# Reshaping a minibinder for a TfoX N-terminal domain protein

The target is a bacterial TfoX N-terminal domain-containing protein, possibly just one domain of it. Its site spans strands, helices and adjoining loops, and offers both hydrophobic and charged side chains.

Target sequence: MGVYTGEKMFAFLVGEDIGLKLAPEDYEQALTLPGAGPMKPDKDAEPMREYVRMPKSILDDRDSFILWVERSAGYARRKLSQTA

The starting minibinder, 94 residues long: SLSLSDIEVVFRPLDDNPKVVVGISPRSIFLMVAPKSVTEDDARRGFLEALENAEPNKVKTVEIGGYRYESLANRIGKNRWIILERLDYDSALQ

Folding the sequences together gives this model.
């Protein structure tokens, strides 16, 4: 199930995981988080491009997950502006 | 048992229109994107209803600020996450 801003999805939730779509520099930074990895829609699928599976330690920390969600949603909005 | 005041609502405005809305309660996190017209009180009422109606892995519907959403509740880490996806319309109340 996805969360959208306009027609651009920025968050994807499946099972016990959340993936966030991130701009390249945020993507690189997020991958340095312990437990982070590519986001897959299921265990046999290819990783979703630009999505990072967020570690549970981040998701359990209010200030942290809000920061990452805001970065993700902001990236999606900037892309909508560019394609409009 | 859970009251409206137990849900903290955080808005993160996007550039020109909709906003990211995060609801935070002791054991539940709520995430949606909502039109500018959806108020904090609208969000709290909608989040509480979504939580009260939640069944594991079962899609429900809820009306928030006059807009229809599908909600799904999953346990992620220490919290139950209730995500809300707006149904594809922004017209009149239903």
């Amino acid at each position: 199930m996805g969360v959208y801003t306009g027609e651009k999805m920025f968050a994807f939730l499946v099972g016990e995981d959340i993936g966030l779509k991130l701009a390249p520099e945020d993507y690189e930074q997020a991958l340095t988080l312990p437990g982070a990895g590519p986001m897959k829609p299921d265990k046999d699928a290819e990783p979703m491009r630009e999505y990072v599976r967020m570690p549970k330690s981040i998701l359990d920390d209010r200030d942290s997950f809000i920061l990452w969600v805001e970065r993700s949603a902001g990236y999606a909005r900037r892309k909508l502006s560019q394609t409009a | 048992s859970l009251s409206l005041s137990d849900i903290e609502v955080v808005f993160r405005p996007l550039d020109d229109n909709p906003k990211v809305v995060v609801g935070i309660s002791p054991r539940s996190i709520f995430l949606m994107v909502a039109p500018k017209s959806v108020t904090e009180d609208d969000a709290r009422r909608g989040f509480l209803e979504a939580l009260e109606n939640a069944e594991p892995n079962k899609v429900k519907t809820v009306e928030i600020g006059g807009y229809r959403y599908e909600s799904l509740a999953n346990r992620i880490g220490k919290n139950r996450w209730i995500i809300l996806e707006r149904l594809d319309y922004d017209s009149a109340l239903q």

Every structure and binding outcome here is a computer prediction, and none has been measured. Each mutant makes a few swaps in the binder and is compared with the baseline, the best design so far.

## 1. L14Y/I29A

What happens when L14Y/I29A enlarges a loop residue and shrinks a strand residue? Predicted binding is greatly reduced, and the mutant cannot be placed reliably on the target.

In the baseline, binder L14 rests against target A73 and R77, while binder I29 meets target F65. Alanine probably leaves that ring less covered, and tyrosine may fit poorly, but either swap could be responsible.

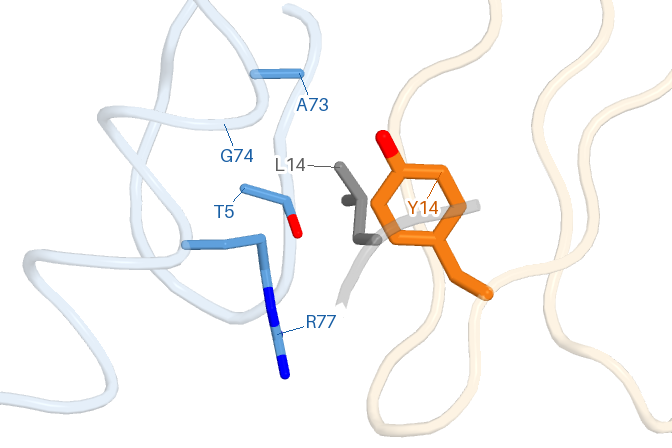
L14Y is shown near target T5, A73, G74 and R77, with the old side chain gray, the new one orange and target residues blue. In every panel, a dashed line is a polar contact in that particular model; the text goes by what most predictions agree on, which may be fewer bonds.

## 2. R75P/K78E

How does the binder respond to a proline and a charge reversal, R75P/K78E? Its predicted binding is sharply reduced, with no dependable bound structure.

Binder R75 only grazes target E16, but binder K78 lies against target D60 and hydrogen-bonds to it through the backbone. Glutamate could repel that aspartate. Proline, which has no backbone amide hydrogen, could also disturb the fifth strand.

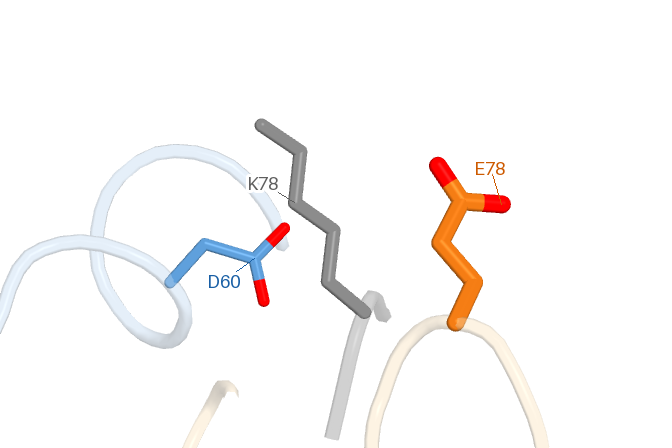
K78E is shown beside target D60.

## 3. E8D/I29W

What about E8D/I29W, a shorter acid with a bulkier hydrophobe? Predicted binding is strongly reduced, and the binder's placement becomes uncertain.

Binder E8 forms a salt bridge with target R62, which aspartate, one carbon shorter, may struggle to reach. Tryptophan may crowd target F65. Both smaller and larger replacements for binder I29 have now fared poorly, though neither appears alone.

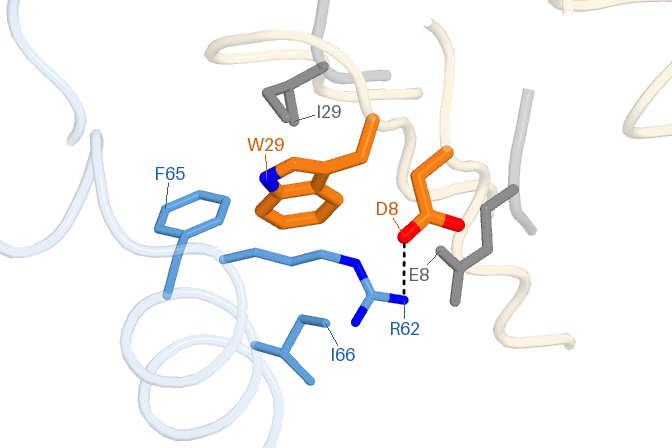
E8D/I29W is shown with target R62, F65 and I66.

## 4. L4D/L14F

Where does replacing two loop leucines, L4D/L14F, lead? Predicted binding is improved, and this mutant becomes the baseline.

The contacts do not readily explain it. Binder position 4 has no lasting contact before or after, and F14 gives up leucine's packing against target A73 and R77. Elsewhere, the backbone of binder P18 gains a hydrogen bond to target R77, while binder N74 loses one to target G15.

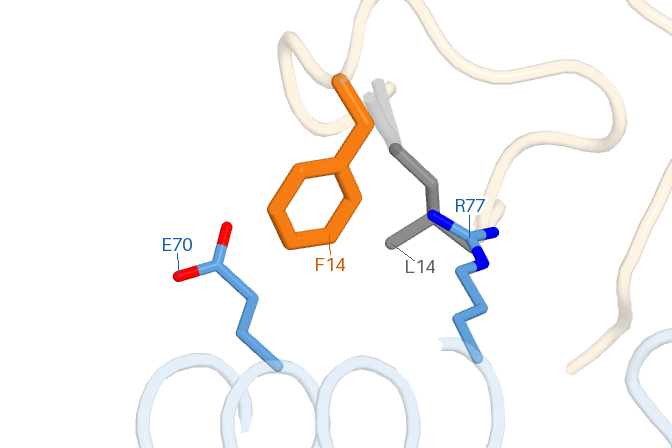
L14F is shown with target E70 and R77.

## 5. V10E/P18S

Does added polarity in the first two strands, V10E/P18S, make a difference? Predicted binding is essentially unchanged, so the baseline stays.

Binder position 10 only brushes target I66 as either residue. Serine at 18 loses the backbone bond to target R77, but binder F14 now meets target F10 and A76, and binder D15 meets target L80. These gains may offset the loss.

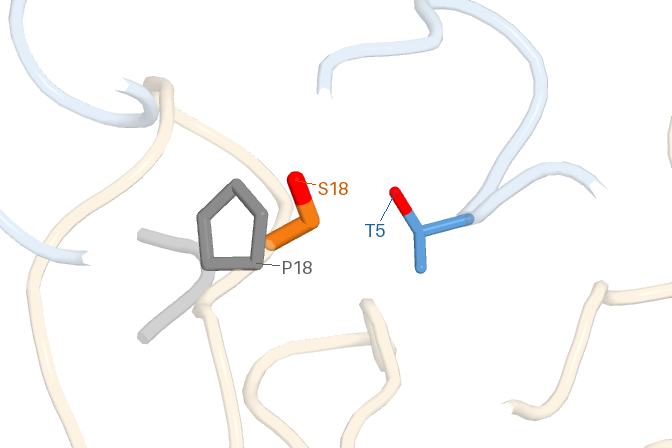
P18S is shown near target T5.

## 6. V33Y/E70F

What do two new aromatic rings, V33Y/E70F, bring? They leave predicted binding greatly reduced, without a trustworthy complex.

Binder V33 nestles against target Y4, T5 and F10, whereas binder E70 hardly reaches target M1. A spot that accommodates compact valine may be too tight for tyrosine, although the phenylalanine could contribute too.

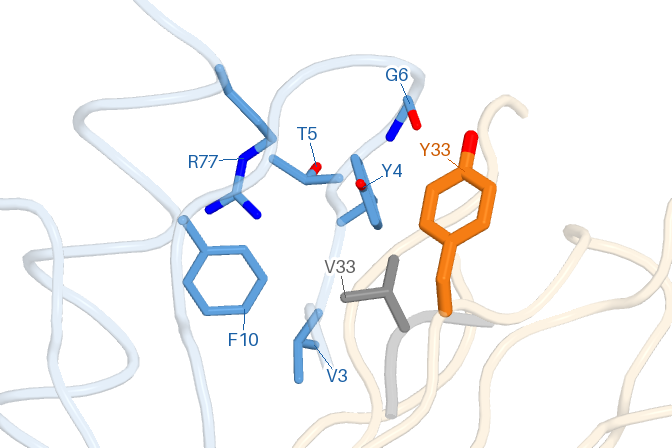
V33Y is shown among target V3, Y4, T5 and F10.

## 7. I83V/Q94N

Suppose I83V/Q94N trims a carbon from each of two side chains: what follows? Predicted binding is about the same, and neither swap is kept.

Binder V83 retains isoleucine's contacts with target M1, V3 and L13, dropping only G2. Binder V33, V59 and L72 pick up packing on the same patch, perhaps compensating, while binder E85 leaves target Y4. The binder's terminal residue stays unengaged.

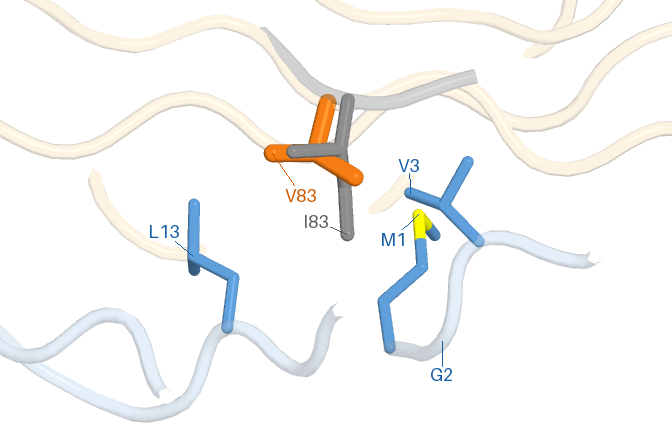
I83V is shown with target M1, G2, V3 and L13.

## 8. N74Q/I76R

How do a longer amide and a positive charge, N74Q/I76R, fare? Predicted binding is heavily reduced, and no convincing arrangement emerges.

Binder N74 touches target L13, and binder I76 lies across target L13, E16, D17 and I18. Arginine might seem a natural partner for those acids, but hydrophobic residues flank them, and burying a charge there may be costly. Glutamine's share is unknown.

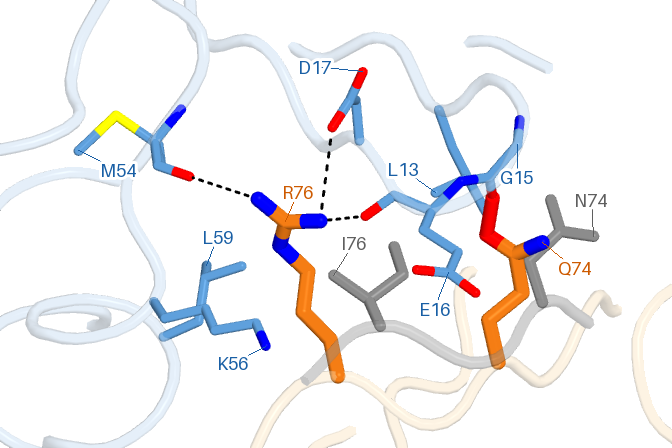
N74Q/I76R is shown with target L13, G15, E16, D17 and K56.

## 9. L72V/L84I

What comes of the conservative pair L72V/L84I? Predicted binding is reduced.

Valine at binder 72 loses leucine's packing against target M1, and isoleucine at 84 loses a faint touch on target M1 and V3. Binder I76 also slips off target L13 and I18. Both new residues branch close to the backbone, so reach and shape may matter even when hydrophobicity is preserved.

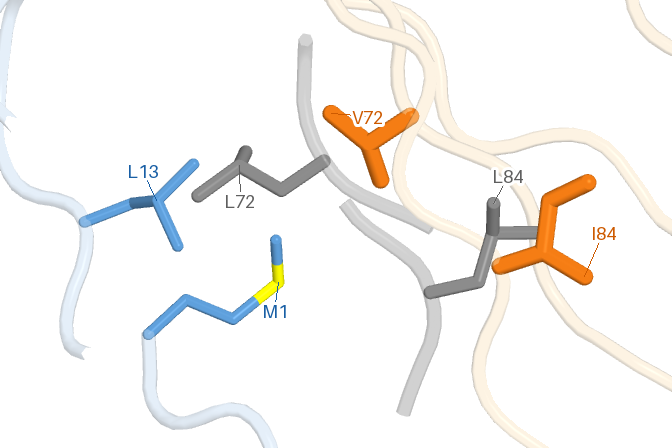
L72V/L84I is shown with target M1 and L13.

## 10. V20W/S71F/R75K/K78R

What if V20W/S71F/R75K/K78R adds two rings and exchanges two basic residues? Predicted binding is severely reduced, and the binder finds no clear seat.

Binder V20 skims target V69, A73 and R77, and binder S71 skims target M1, so large rings might collide with either surface. The basic swaps preserve charge near target E16 and D60. With four changes together, the cause remains open.

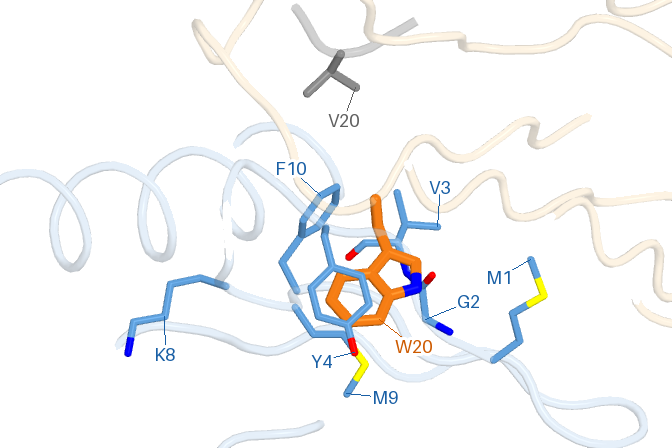
V20W is shown with target M1, V3, Y4, M9 and F10.

## 11. E8I/L93F

How does E8I/L93F, with one swap near each end of the chain, turn out? Predicted binding is greatly reduced.

Isoleucine at binder 8 loses the salt bridge to target R62, and binder I76 leaves target L13. New packing appears, including binder F93 on target G6 and binder F14 on target A73 and R77, yet it does not rescue the mutant. Together with mutant 3, this suggests that glutamate's charge and length are both useful.

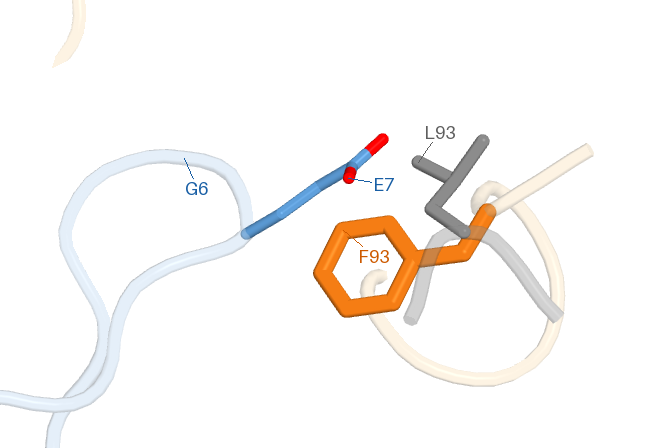
L93F is shown beside target G6 and E7.

## 12. F14L/K78P

What happens when F14L/K78P restores the original leucine and puts proline in a loop? The pair leaves predicted binding reduced.

Binder L14 regains target A73 and R77, while binder P18 loses its backbone bond to that arginine. Binder P78 still touches target D60 but no longer hydrogen-bonds to it. The lost bonds may outweigh the recovered packing.

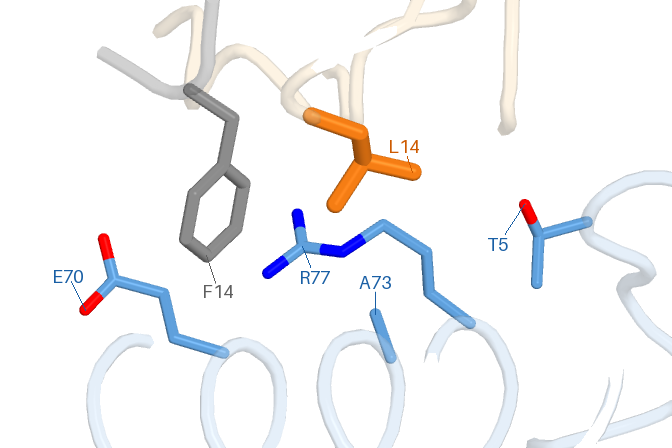
F14L is shown with target T5, E70, A73 and R77.

## 13. L72F/K78Y

And aromatic side chains at two contact positions, L72F/K78Y? Predicted binding is sharply reduced.

The contacts offer no explanation. Binder F72 reaches target L13 as well as M1, and binder Y78 keeps both interactions with target D60. Binder N74 and N79 even gain hydrogen bonds, to target G15 and D60 respectively. A busier interface need not be a better one.

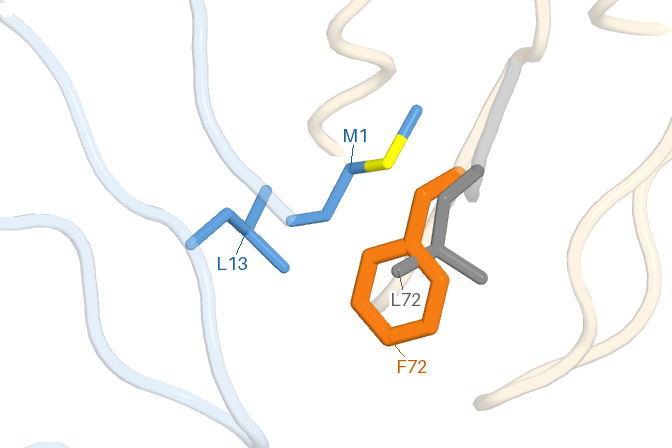
L72F is shown with target M1 and L13.

## 14. D16A/I76Y

What results when D16A/I76Y removes an acid from one loop and adds a ring to another? Predicted binding is strongly reduced, leaving the complex ill-defined.

Binder D16 has only a glancing contact with target R77 in this baseline, though its charge may still help. Binder I76 is more closely engaged, and rigid tyrosine may fit badly against target L13 and I18.

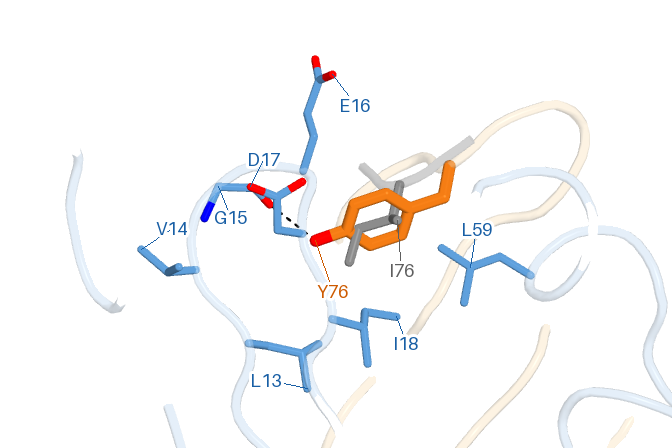
I76Y is shown among target L13, E16, D17, I18 and L59.

## 15. F14Q/K19D/I24S/I76Q

How does a more polar face, F14Q/K19D/I24S/I76Q, perform? Its predicted binding is greatly reduced, with no reliable docking.

The swaps replace binder I24, which leans on target R62, and binder I76, beside target L13 and I18. Losing these hydrophobic surfaces is a plausible cause. Binder F14 and K19 make little direct contact, but their swaps cannot be excluded.

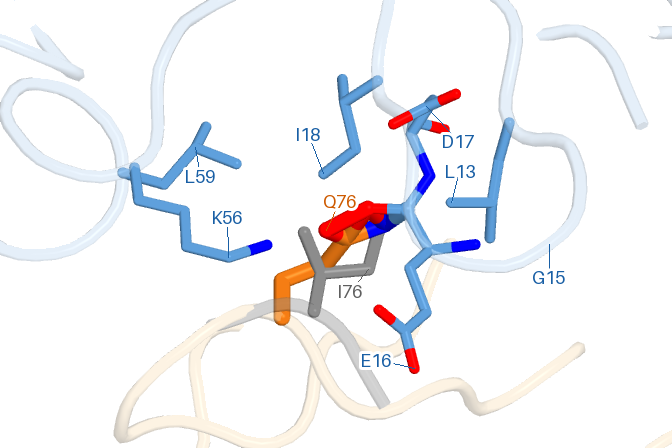
I76Q is shown with target L13, E16, I18, K56 and L59.

## 16. I76M/E85M

What do two methionines, I76M/E85M, do? Predicted binding is effectively unchanged, and the baseline holds.

Binder M76 shifts to target L59, while binder M85 leaves target Y4 and merely brushes M1 and V3. Other contacts come and go. Of the mutants at binder 76, only this one holds level, suggesting that a nonpolar, nonaromatic side chain suits it.

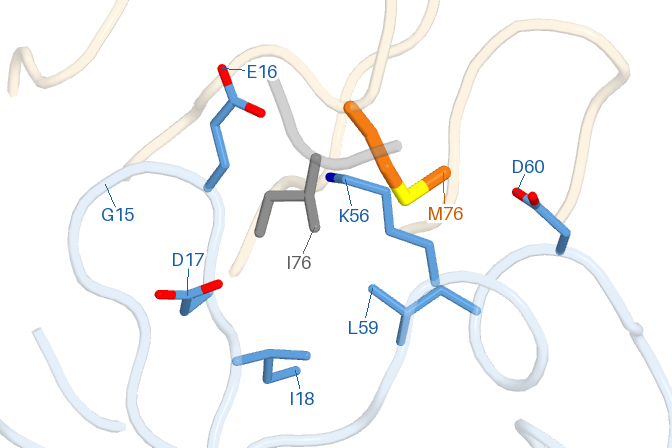
I76M is shown with target E16, I18, K56, L59 and D60.

## 17. E85F/R86K

What follows from adjacent swaps in the sixth strand, E85F/R86K? Predicted binding is improved, and both join the baseline.

Binder F85 only grazes target M1, G2 and V3, but binder K86 settles against target M1 and Y4, where arginine had no stable contact. Binder I29 gains target L59, while binder I76 loses target L13 and I18. The benefit may come from a broader resettling of the interface, and neither swap can claim it alone.

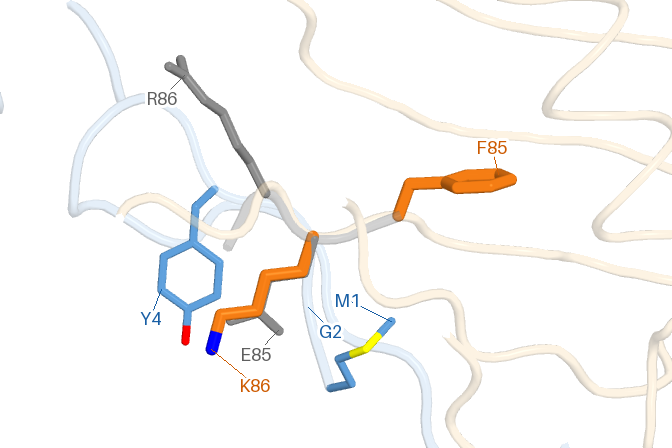
E85F/R86K is shown with target M1, G2 and Y4.

## 18. P18E/K19G/S28A/F85W

Where does P18E/K19G/S28A/F85W, altering charge and size across three strands, take the design? Predicted binding is greatly improved, and all four swaps are kept.

Binder E18 replaces proline's backbone bond with a salt bridge to target R77 and a hydrogen bond to target T5. Removing binder K19 may also ease repulsion near that arginine, and binder V20 now meets target A73. Binder A28 stays unengaged and W85 remains marginal, while binder K86 loses target M1. The new polar contacts are an appealing explanation, but glutamate is never tested alone.

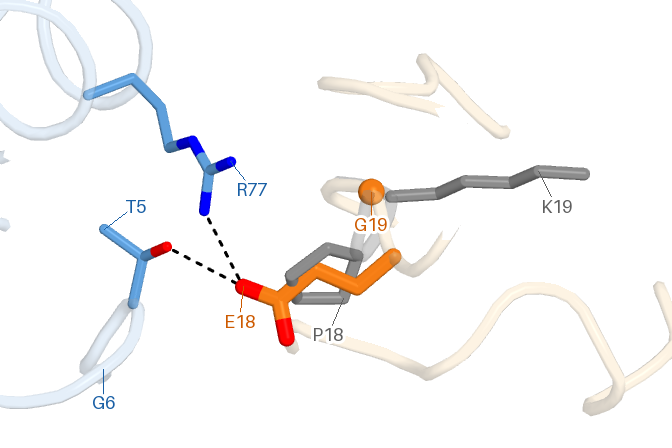
P18E/K19G is shown with target T5, G6 and R77.

## What this target wants

The best design is mutant 18, carrying L4D/L14F/P18E/K19G/S28A/E85W/R86K relative to the start. Its predicted binding is greatly improved overall, and its interface is modelled with confidence.

Its sequence: SLSDSDIEVVFRPFDDNEGVVVGISPRAIFLMVAPKSVTEDDARRGFLEALENAEPNKVKTVEIGGYRYESLANRIGKNRWIILWKLDYDSALQ

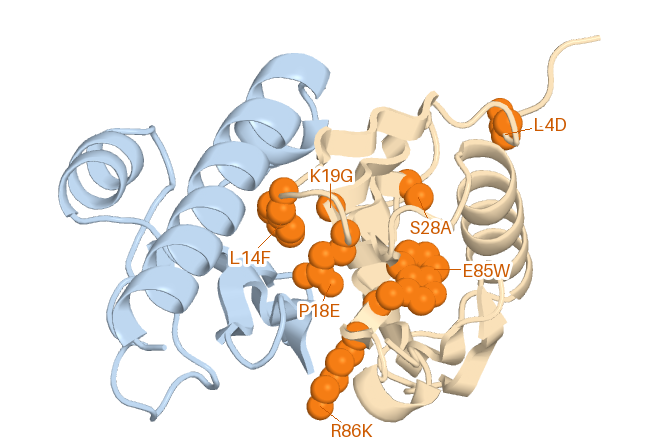
The whole final complex is shown with the target pale blue, the binder pale orange and side chains that differ from the start as orange spheres.

The predictions favor a hydrophobic sheet bordered by complementary charges. Binder V22, I24 and I29 cover the helical patch of target L59, F65, I66 and V69. Binder L31, V33, L72, I82 and L84 cover the strand patch of target M1, V3, F10, L13 and I18. Aliphatic side chains appear to suit both patches, with isoleucine or methionine at binder 76 and lysine at 86 against target Y4.

Around them, binder E8 pairs with target R62, binder R12 with target E70, binder D15 and E18 with target R77, and binder R80 with target D60. Binder F14 adds packing on target A73 and R77.

The predictions disfavor mutants that shorten or remove the acid at binder 8, resize 29 or 72, put large rings at 20 or 33, make 76 polar or aromatic, or replace K78. Because every swap comes with others, these are leanings rather than isolated effects. Overall, the predictions favor preserving the close hydrophobic fit and matching the charges at its rim.